Student: The target is a helix-turn-helix protein from Weeksellaceae.

Target sequence: MKPDYRQIYTDILTEKYPEKIQDQYIKHKIEHINNVMDILTINALIFGKHNHEPENQKLRSYDKSSILIILDYQRKNQMNNSQIANHFRLSRNTIAKWKKIYV

Starting minibinder sequence: GYRVDLIDNTDDPFRVFAEEFPDGTLNVVVPDVDIPGSYVFIHIDLDGDPPDVRVFDFLRNPDGSLDTSTRVDVEVDLDDETVTVTIN

A model of the two together, with the target as the first chain:
Amino acid sequence: MKPDYRQIYTDILTEKYPEKIQDQYIKHKIEHINNVMDILTINALIFGKHNHEPENQKLRSYDKSSILIILDYQRKNQMNNSQIANHFRLSRNTIAKWKKIYV
Amino acid sequence: GYRVDLIDNTDDPFRVFAEEFPDGTLNVVVPDVDIPGSYVFIHIDLDGDPPDVRVFDFLRNPDGSLDTSTRVDVEVDLDDETVTVTIN
Repeated sequence: MKPDYRQIYTDILTEKYPEKIQDQYIKHKIEHINNVMDILTINALIFGKHNHEPENQKLRSYDKSSILIILDYQRKNQMNNSQIANHFRLSRNTIAKWKKIYV
Repeated sequence: GYRVDLIDNTDDPFRVFAEEFPDGTLNVVVPDVDIPGSYVFIHIDLDGDPPDVRVFDFLRNPDGSLDTSTRVDVEVDLDDETVTVTIN
């Protein structure tokens, strides 16, 4: 059983963000949720203050090879999690999570 | 990853779903097992100082109306990597 994210985001917009209900890009993304990256995009659109420039919203995707490169850079430069997160404009929690997954 | 603990101080049965994302955010969904469309959704930005917690309480009575008598509290423990959701 998985959460019905389409219904969840529709409820959130209706109750708390009625100004975003009319945004056709937001509606399209909610109706076509297919993977984790779609959820990330929707979270940013609803909970953050973003303009609606779809091309820019792909810039924060990280695949496994990119993650391993970042963690290798940390090790080679003897950086703590806060230093590497600041260097790559990531969260400290993301670095810690990556290390638990990809150690 | 983050562990999500539920403290249910009601007589209602709930389930918990949690999903962490690479941008440092966490979604938590707490549906009522017995009432379709009755749930709590929680969005957490773990990188906030303090963490940014947004609670969307859509808990409902059996007749489908919103239940305004419940309170949902969320605590984030960054050291233990635990989120505690309390429903009263």

All structures and outcomes here are computed predictions, untested by experiment.

What happens with F to L at position 21 and F to Y at position 41 of the binder?

Tutor: Both are strand residues: F21 lies against target V36, I39 and L40, and F41 against target I8, I12 and F47. This design is a poorer predicted binder than the start. The pose shifts, L21 loses I39 and Y41 loses F47. A shorter side chain and an added hydroxyl may each fit these hydrophobic patches less well.

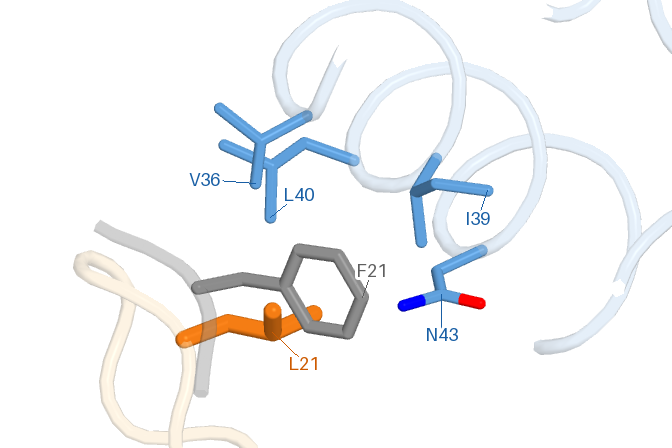
F to L at position 21 near target V36, I39, L40 and N43, with the old side chain gray, the new one orange and target residues blue. Dashes in these pictures mark polar contacts in a single prediction; only those that persist from model to model count as bonds in the text.

Student: What about F to Y at position 21, G to V at 24 and E to R at 81?

Tutor: F21 covers the same patch, while G24 grazes target S91 and T94, and E81 grazes target K100. The calculation has no real preference, so the start remains the current lead. In a shifted pose, Y21 keeps its predecessor's partners, V24 meets target S66 and R81 makes no lasting contact. Keeping the ring probably preserves the packing at 21.

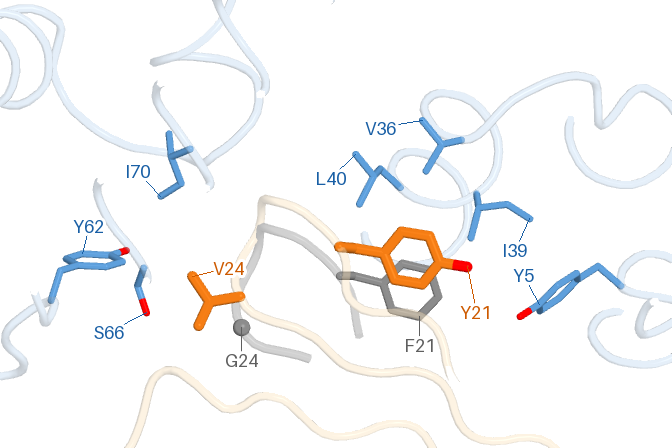
F to Y at position 21 and G to V at 24, with target V36, I39, L40 and S66.

Student: And F to L at position 21, P to N at 22 and F to I at 56?

Tutor: Besides F21's packing, loop residue P22 touches target L40 and hydrogen-bonds through the backbone to T94. F56 rests on target I12, K16, Y17 and F47. The design is disfavored, and no reliable pose emerges. Losing both rings may remove too much hydrophobic surface, but there are no contacts to confirm that.

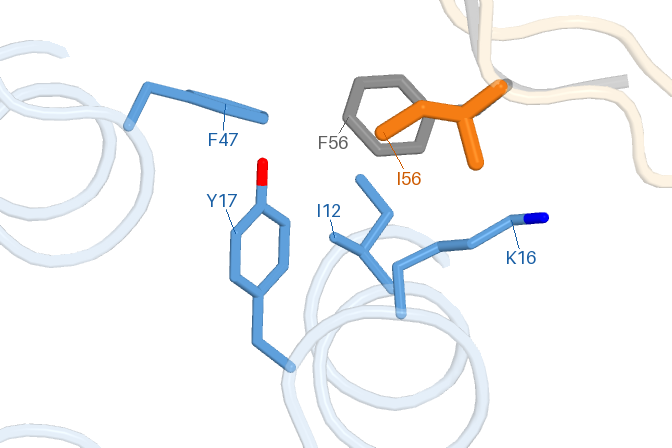
F to I at position 56, with target I12, K16, Y17 and F47.

Student: How do D to V at position 32 and H to Y at 43 fare?

Tutor: D32 is in a loop with no stable target contact, and H43 sits on a strand against target N43 and F47. The calculation favors this design, which becomes the current lead. Y43 keeps those partners and V32 stays clear. The pose shifts, letting binder N27 hydrogen-bond to target N43 and binder P31 reach target M1. The larger ring may cover target F47 better, though its effect is not isolated.

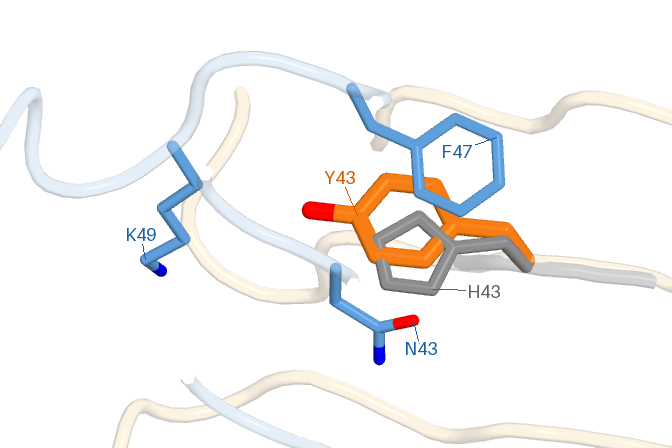
H to Y at position 43, with target N43, F47 and K49.

Student: What of V to Q at position 29, Y to W at 39 and R to Y at 54?

Tutor: V29 contacts target P3 and I8. Y39 lies on target I8 and hydrogen-bonds to D11. R54 hydrogen-bonds to target Y17 and the backbone of F47, also leaning on that residue. This is a much poorer predicted binder. Q29 keeps its neighbors, but W39 touches target I8 and D11 without the hydrogen bond, and Y54 turns to target H50. Losing the original polar links probably contributes.

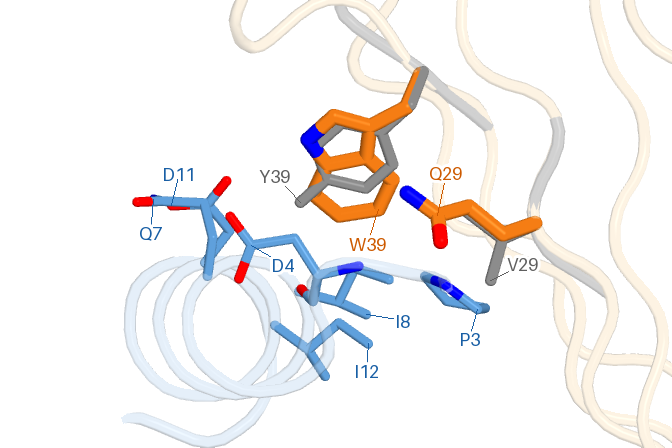
Y to W at position 39 and V to Q at 29, with target P3, I8 and D11.

Student: Suppose we take R to K at position 15, N to D at 27 and F to T at 56?

Tutor: R15 only brushes target M1, N27 hydrogen-bonds to target Y9 and N43, and F56 spreads across the patch around target I12. The design is strongly disfavored. In a shifted pose, K15 still brushes M1, D27 keeps its bonds and adds target Y5, and T56 retains only target K16. Lost ring packing, and perhaps a charge at 27, could outweigh a new salt bridge from binder R60 to target D11.

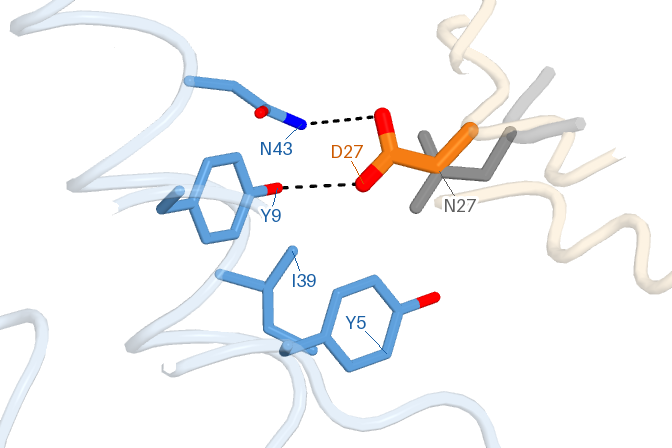
N to D at position 27, with target Y5, Y9, I39 and N43.

Student: How about D to G at position 11, G to D at 24 and T to V at 70?

Tutor: Binder D11 and T70 are loop residues without persistent target contacts, and G24 just grazes target K49. The result is a better predicted binder, and all three substitutions enter the current lead. D24 forms a salt bridge with target K97, while G11 and V70 stay off the interface. Binder D79 also gains a hydrogen bond to target N81, though F21 loses target L40. The charge pairing is a plausible cause, but the loop changes could matter too.

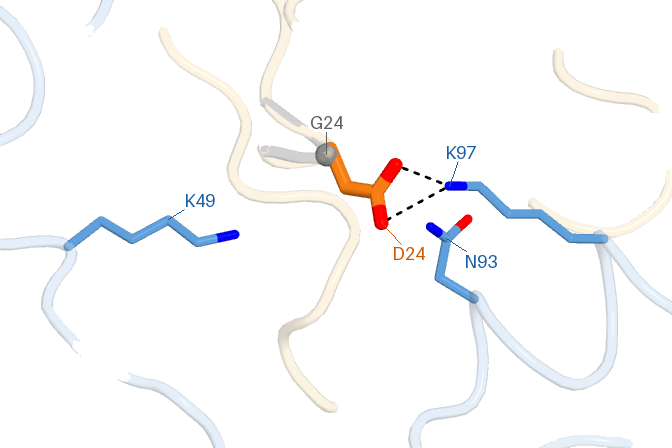
G to D at position 24, with target K49, N93 and K97.

Student: What comes of Y to Q at position 43 and D to E at 45?

Tutor: Y43 rests on target N43 and F47, and D45, on the same strand, forms a salt bridge with target K49. This pair is disfavored by the calculation. Q43 hydrogen-bonds to N43 and still touches F47, but E45 moves to target H50, giving up the bridge. The new hydrogen bond apparently cannot replace a ring and a well-placed charge.

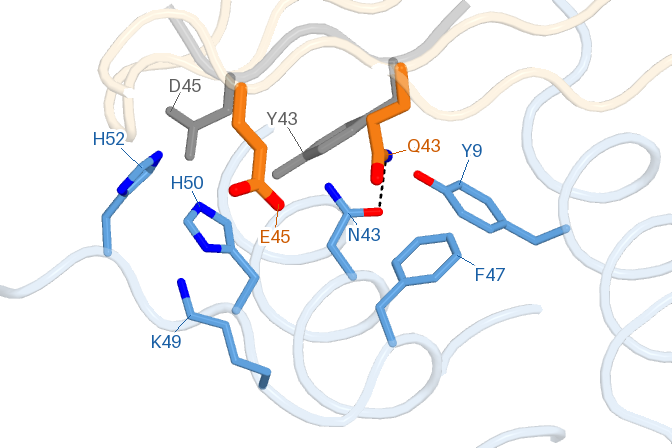
Y to Q at position 43 and D to E at 45, with target N43, F47, K49 and H50.

Student: And P to E at position 13, N to M at 27 and F to N at 58?

Tutor: P13 has no regular target partner, N27 bonds to target Y9 and N43, and F58, in a loop, covers target D11, I12 and E15. This design is favored and takes over as the current lead. M27 trades hydrogen bonds for packing on target Y5 and I39, E13 stays clear, and N58 hardly reaches D11. Binder F21 regains target L40, and F41 gains target Y9. Methionine may extend the hydrophobic contact between those rings, enough to offset the loss at 58.

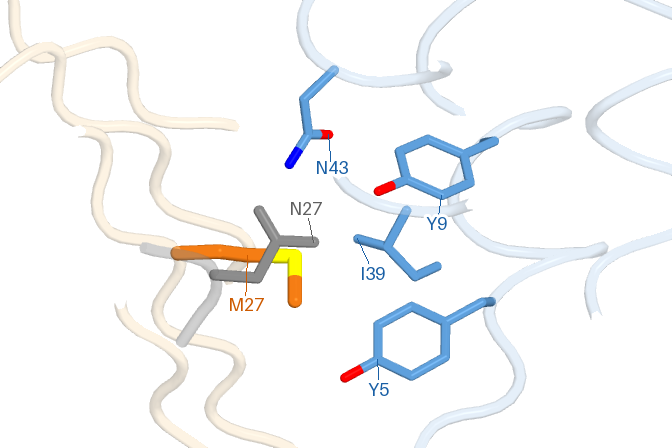
N to M at position 27, with target Y5, Y9, I39 and N43.

Student: What about F to P at position 41, L to F at 46 and F to Y at 56?

Tutor: F41 now contacts target I8, Y9, I12 and F47, L46 skims target N93, and F56 lies on target D11, I12, E15 and K16. Predicted binding is far poorer, with a different pose. P41 keeps only I8, F46 has no steady partner, and Y56 touches I8 and I12 while hydrogen-bonding to E15. Proline removes a central ring and a backbone hydrogen-bond donor, so it may also disrupt the strand.

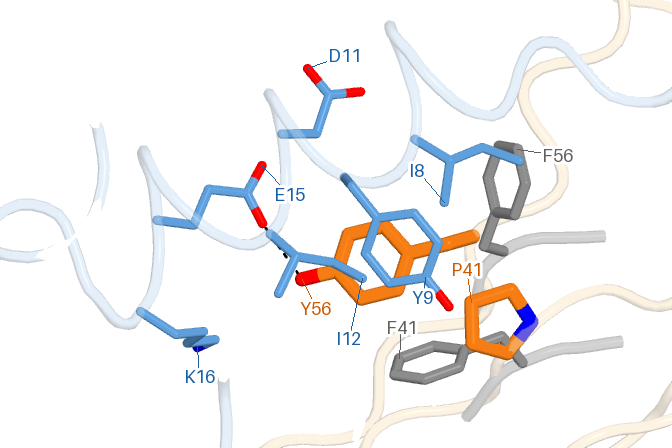
F to Y at position 56 and F to P at 41, with target I8, Y9, I12 and E15.

Student: How does the calculation treat V to Q at position 29, L to S at 78 and D to S at 79?

Tutor: V29 touches target P3. In a loop, L78 leans on target R92, and D79 lightly meets target N80, N81 and S82. The calculation heavily disfavors the design. The pose shifts and Q29 adds target I8, but neither serine holds a contact. Releasing this loop may be costly, and glutamine may suit the nonpolar site less well than valine.

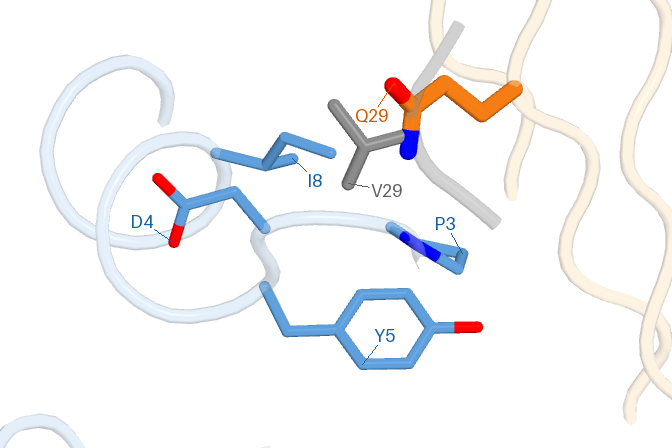
V to Q at position 29, with target P3, D4, Y5 and I8.

Student: What happens with R to E at position 15, Y to R at 43 and L to F at 46?

Tutor: R15 and L46 are marginal, near target M1 and N93 respectively, while Y43 lies against target N43 and F47. This makes a far poorer predicted binder. R43 keeps tyrosine's partners in a shifted pose, and E15 and F46 on the binder hold none. The contacts explain little, though arginine's charge may be unwelcome near target F47 and K49.

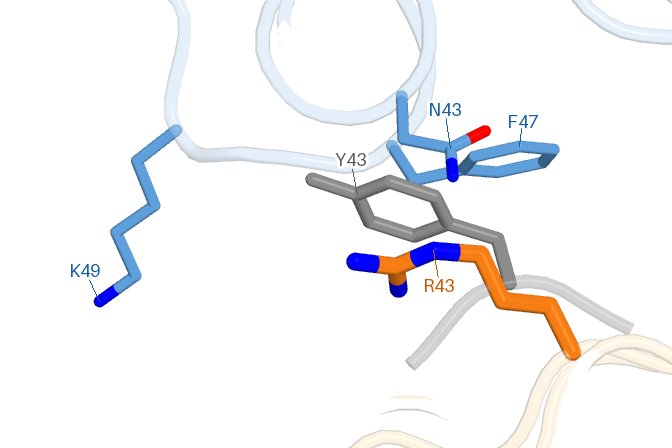
Y to R at position 43, with target N43, F47 and K49.

Student: And F to W at position 21, L to I at 46 and L to F at 78?

Tutor: F21 covers target V36, I39 and L40, L46 skims target N93, and L78 contacts target R92. The design is disfavored. W21 reaches target Y5 but leaves L40, while I46 and F78 find no stable partners. Tryptophan may be too bulky to sit as phenylalanine does, and losing R92 could add to the cost.

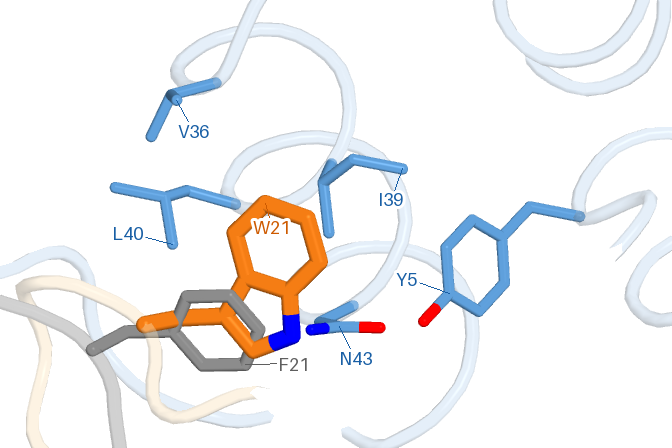
F to W at position 21, with target Y5, V36, I39, L40 and N43.

Student: What of T to V at position 25, L to A at 46 and E to N at 81?

Tutor: T25 sits on a strand against target K49. L46 grazes target N93, and E81 grazes target A96 and K100. The calculation disfavors this by a wide margin. V25 only brushes target N43, and A46 and N81 lose touch. As the pose shifts, binder D23 loses target L40 and its backbone hydrogen bond to K49. Threonine's hydroxyl may help organize this region, but the substitutions cannot be separated.

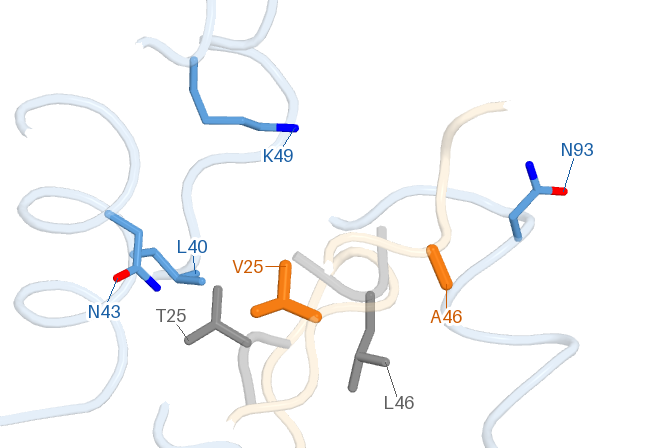
T to V at position 25 and L to A at 46, with target L40, N43, K49 and N93.

Student: How about F to V at position 21, P to Y at 31 and N to R at 58?

Tutor: F21 occupies its hydrophobic patch, P31 touches target M1, and N58 hardly meets target D11. The design is a much poorer predicted binder. In a shifted pose, Y31 adds target P3 and a hydrogen bond to the D4 backbone, and R58 forms salt bridges with target D11 and E15. V21, however, loses target I39, as leucine did. New surface contacts seemingly cannot make up for an underfilled patch.

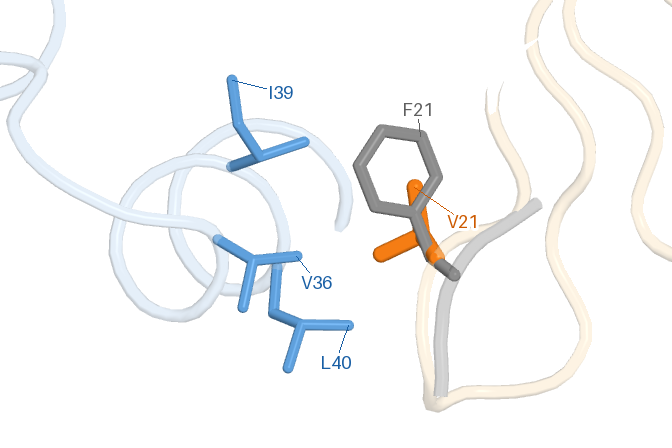
F to V at position 21, with target V36, I39 and L40.

Student: And E to D at position 19, F to L at 21 and Y to Q at 39?

Tutor: E19 lies against target V36, alongside F21 on its patch. Y39 touches target I8 and hydrogen-bonds to D11. This design is strongly disfavored, and its placement is too uncertain to assign contacts. Removing two rings while shortening residue 19 may leave too little to hold the binder in position.

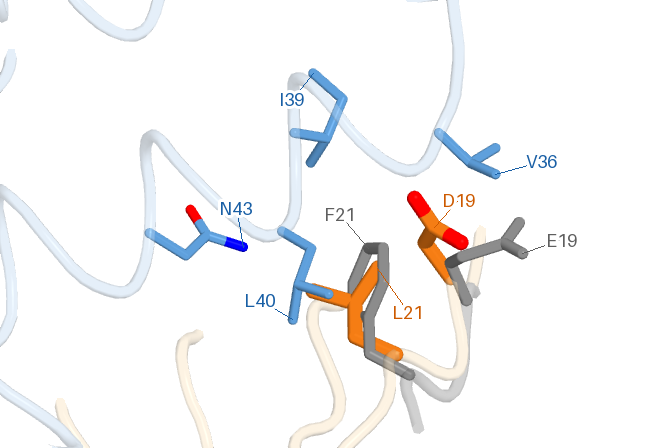
F to L at position 21 and E to D at 19, with target V36, I39, L40 and N43.

Student: Which design is best overall?

Tutor: The one that introduces M27. It carries D to G at position 11, P to E at 13, G to D at 24, N to M at 27, D to V at 32, H to Y at 43, F to N at 58 and T to V at 70. It is a far better predicted binder than the start, with a confidently modelled interface.

Final sequence: GYRVDLIDNTGDEFRVFAEEFPDDTLMVVVPVVDIPGSYVFIYIDLDGDPPDVRVFDNLRNPDGSLDTSVRVDVEVDLDDETVTVTIN

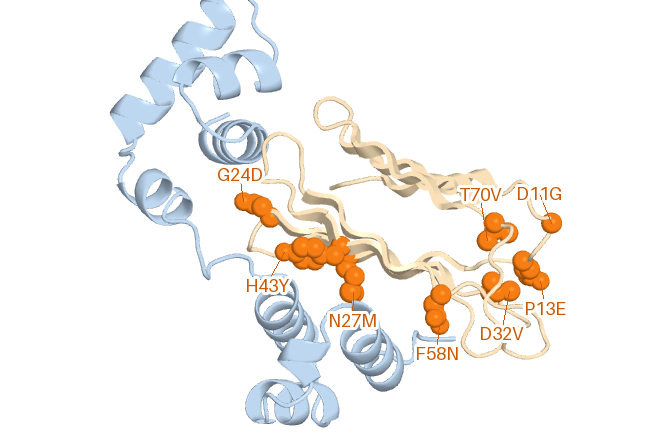
The final complex, with the target pale blue, the binder pale orange and side chains that differ from the start as orange spheres.

Student: What does this target want from a binder?

Tutor: The predictions favor strands that lay hydrophobic side chains across its helices. Binder position 21 suits phenylalanine, or perhaps tyrosine, over target V36, I39 and L40. Position 27 suits methionine against target Y5 and I39. Binder F41, Y43 and F56 supply rings for the surface around target I8, I12 and F47.

Around that core, they favor aspartates at binder positions 24 and 45, facing target K97 and K49, and hydrogen bonds from binder Y39 to target D11 and binder R54 to target Y17. Binder T25, V29 and L78 appear worth keeping.

They disfavor designs with smaller or bulkier residues at 21, proline at 41, glutamine or arginine at 43, or a replacement for F56. Because the substitutions come in groups, each preference remains an inference.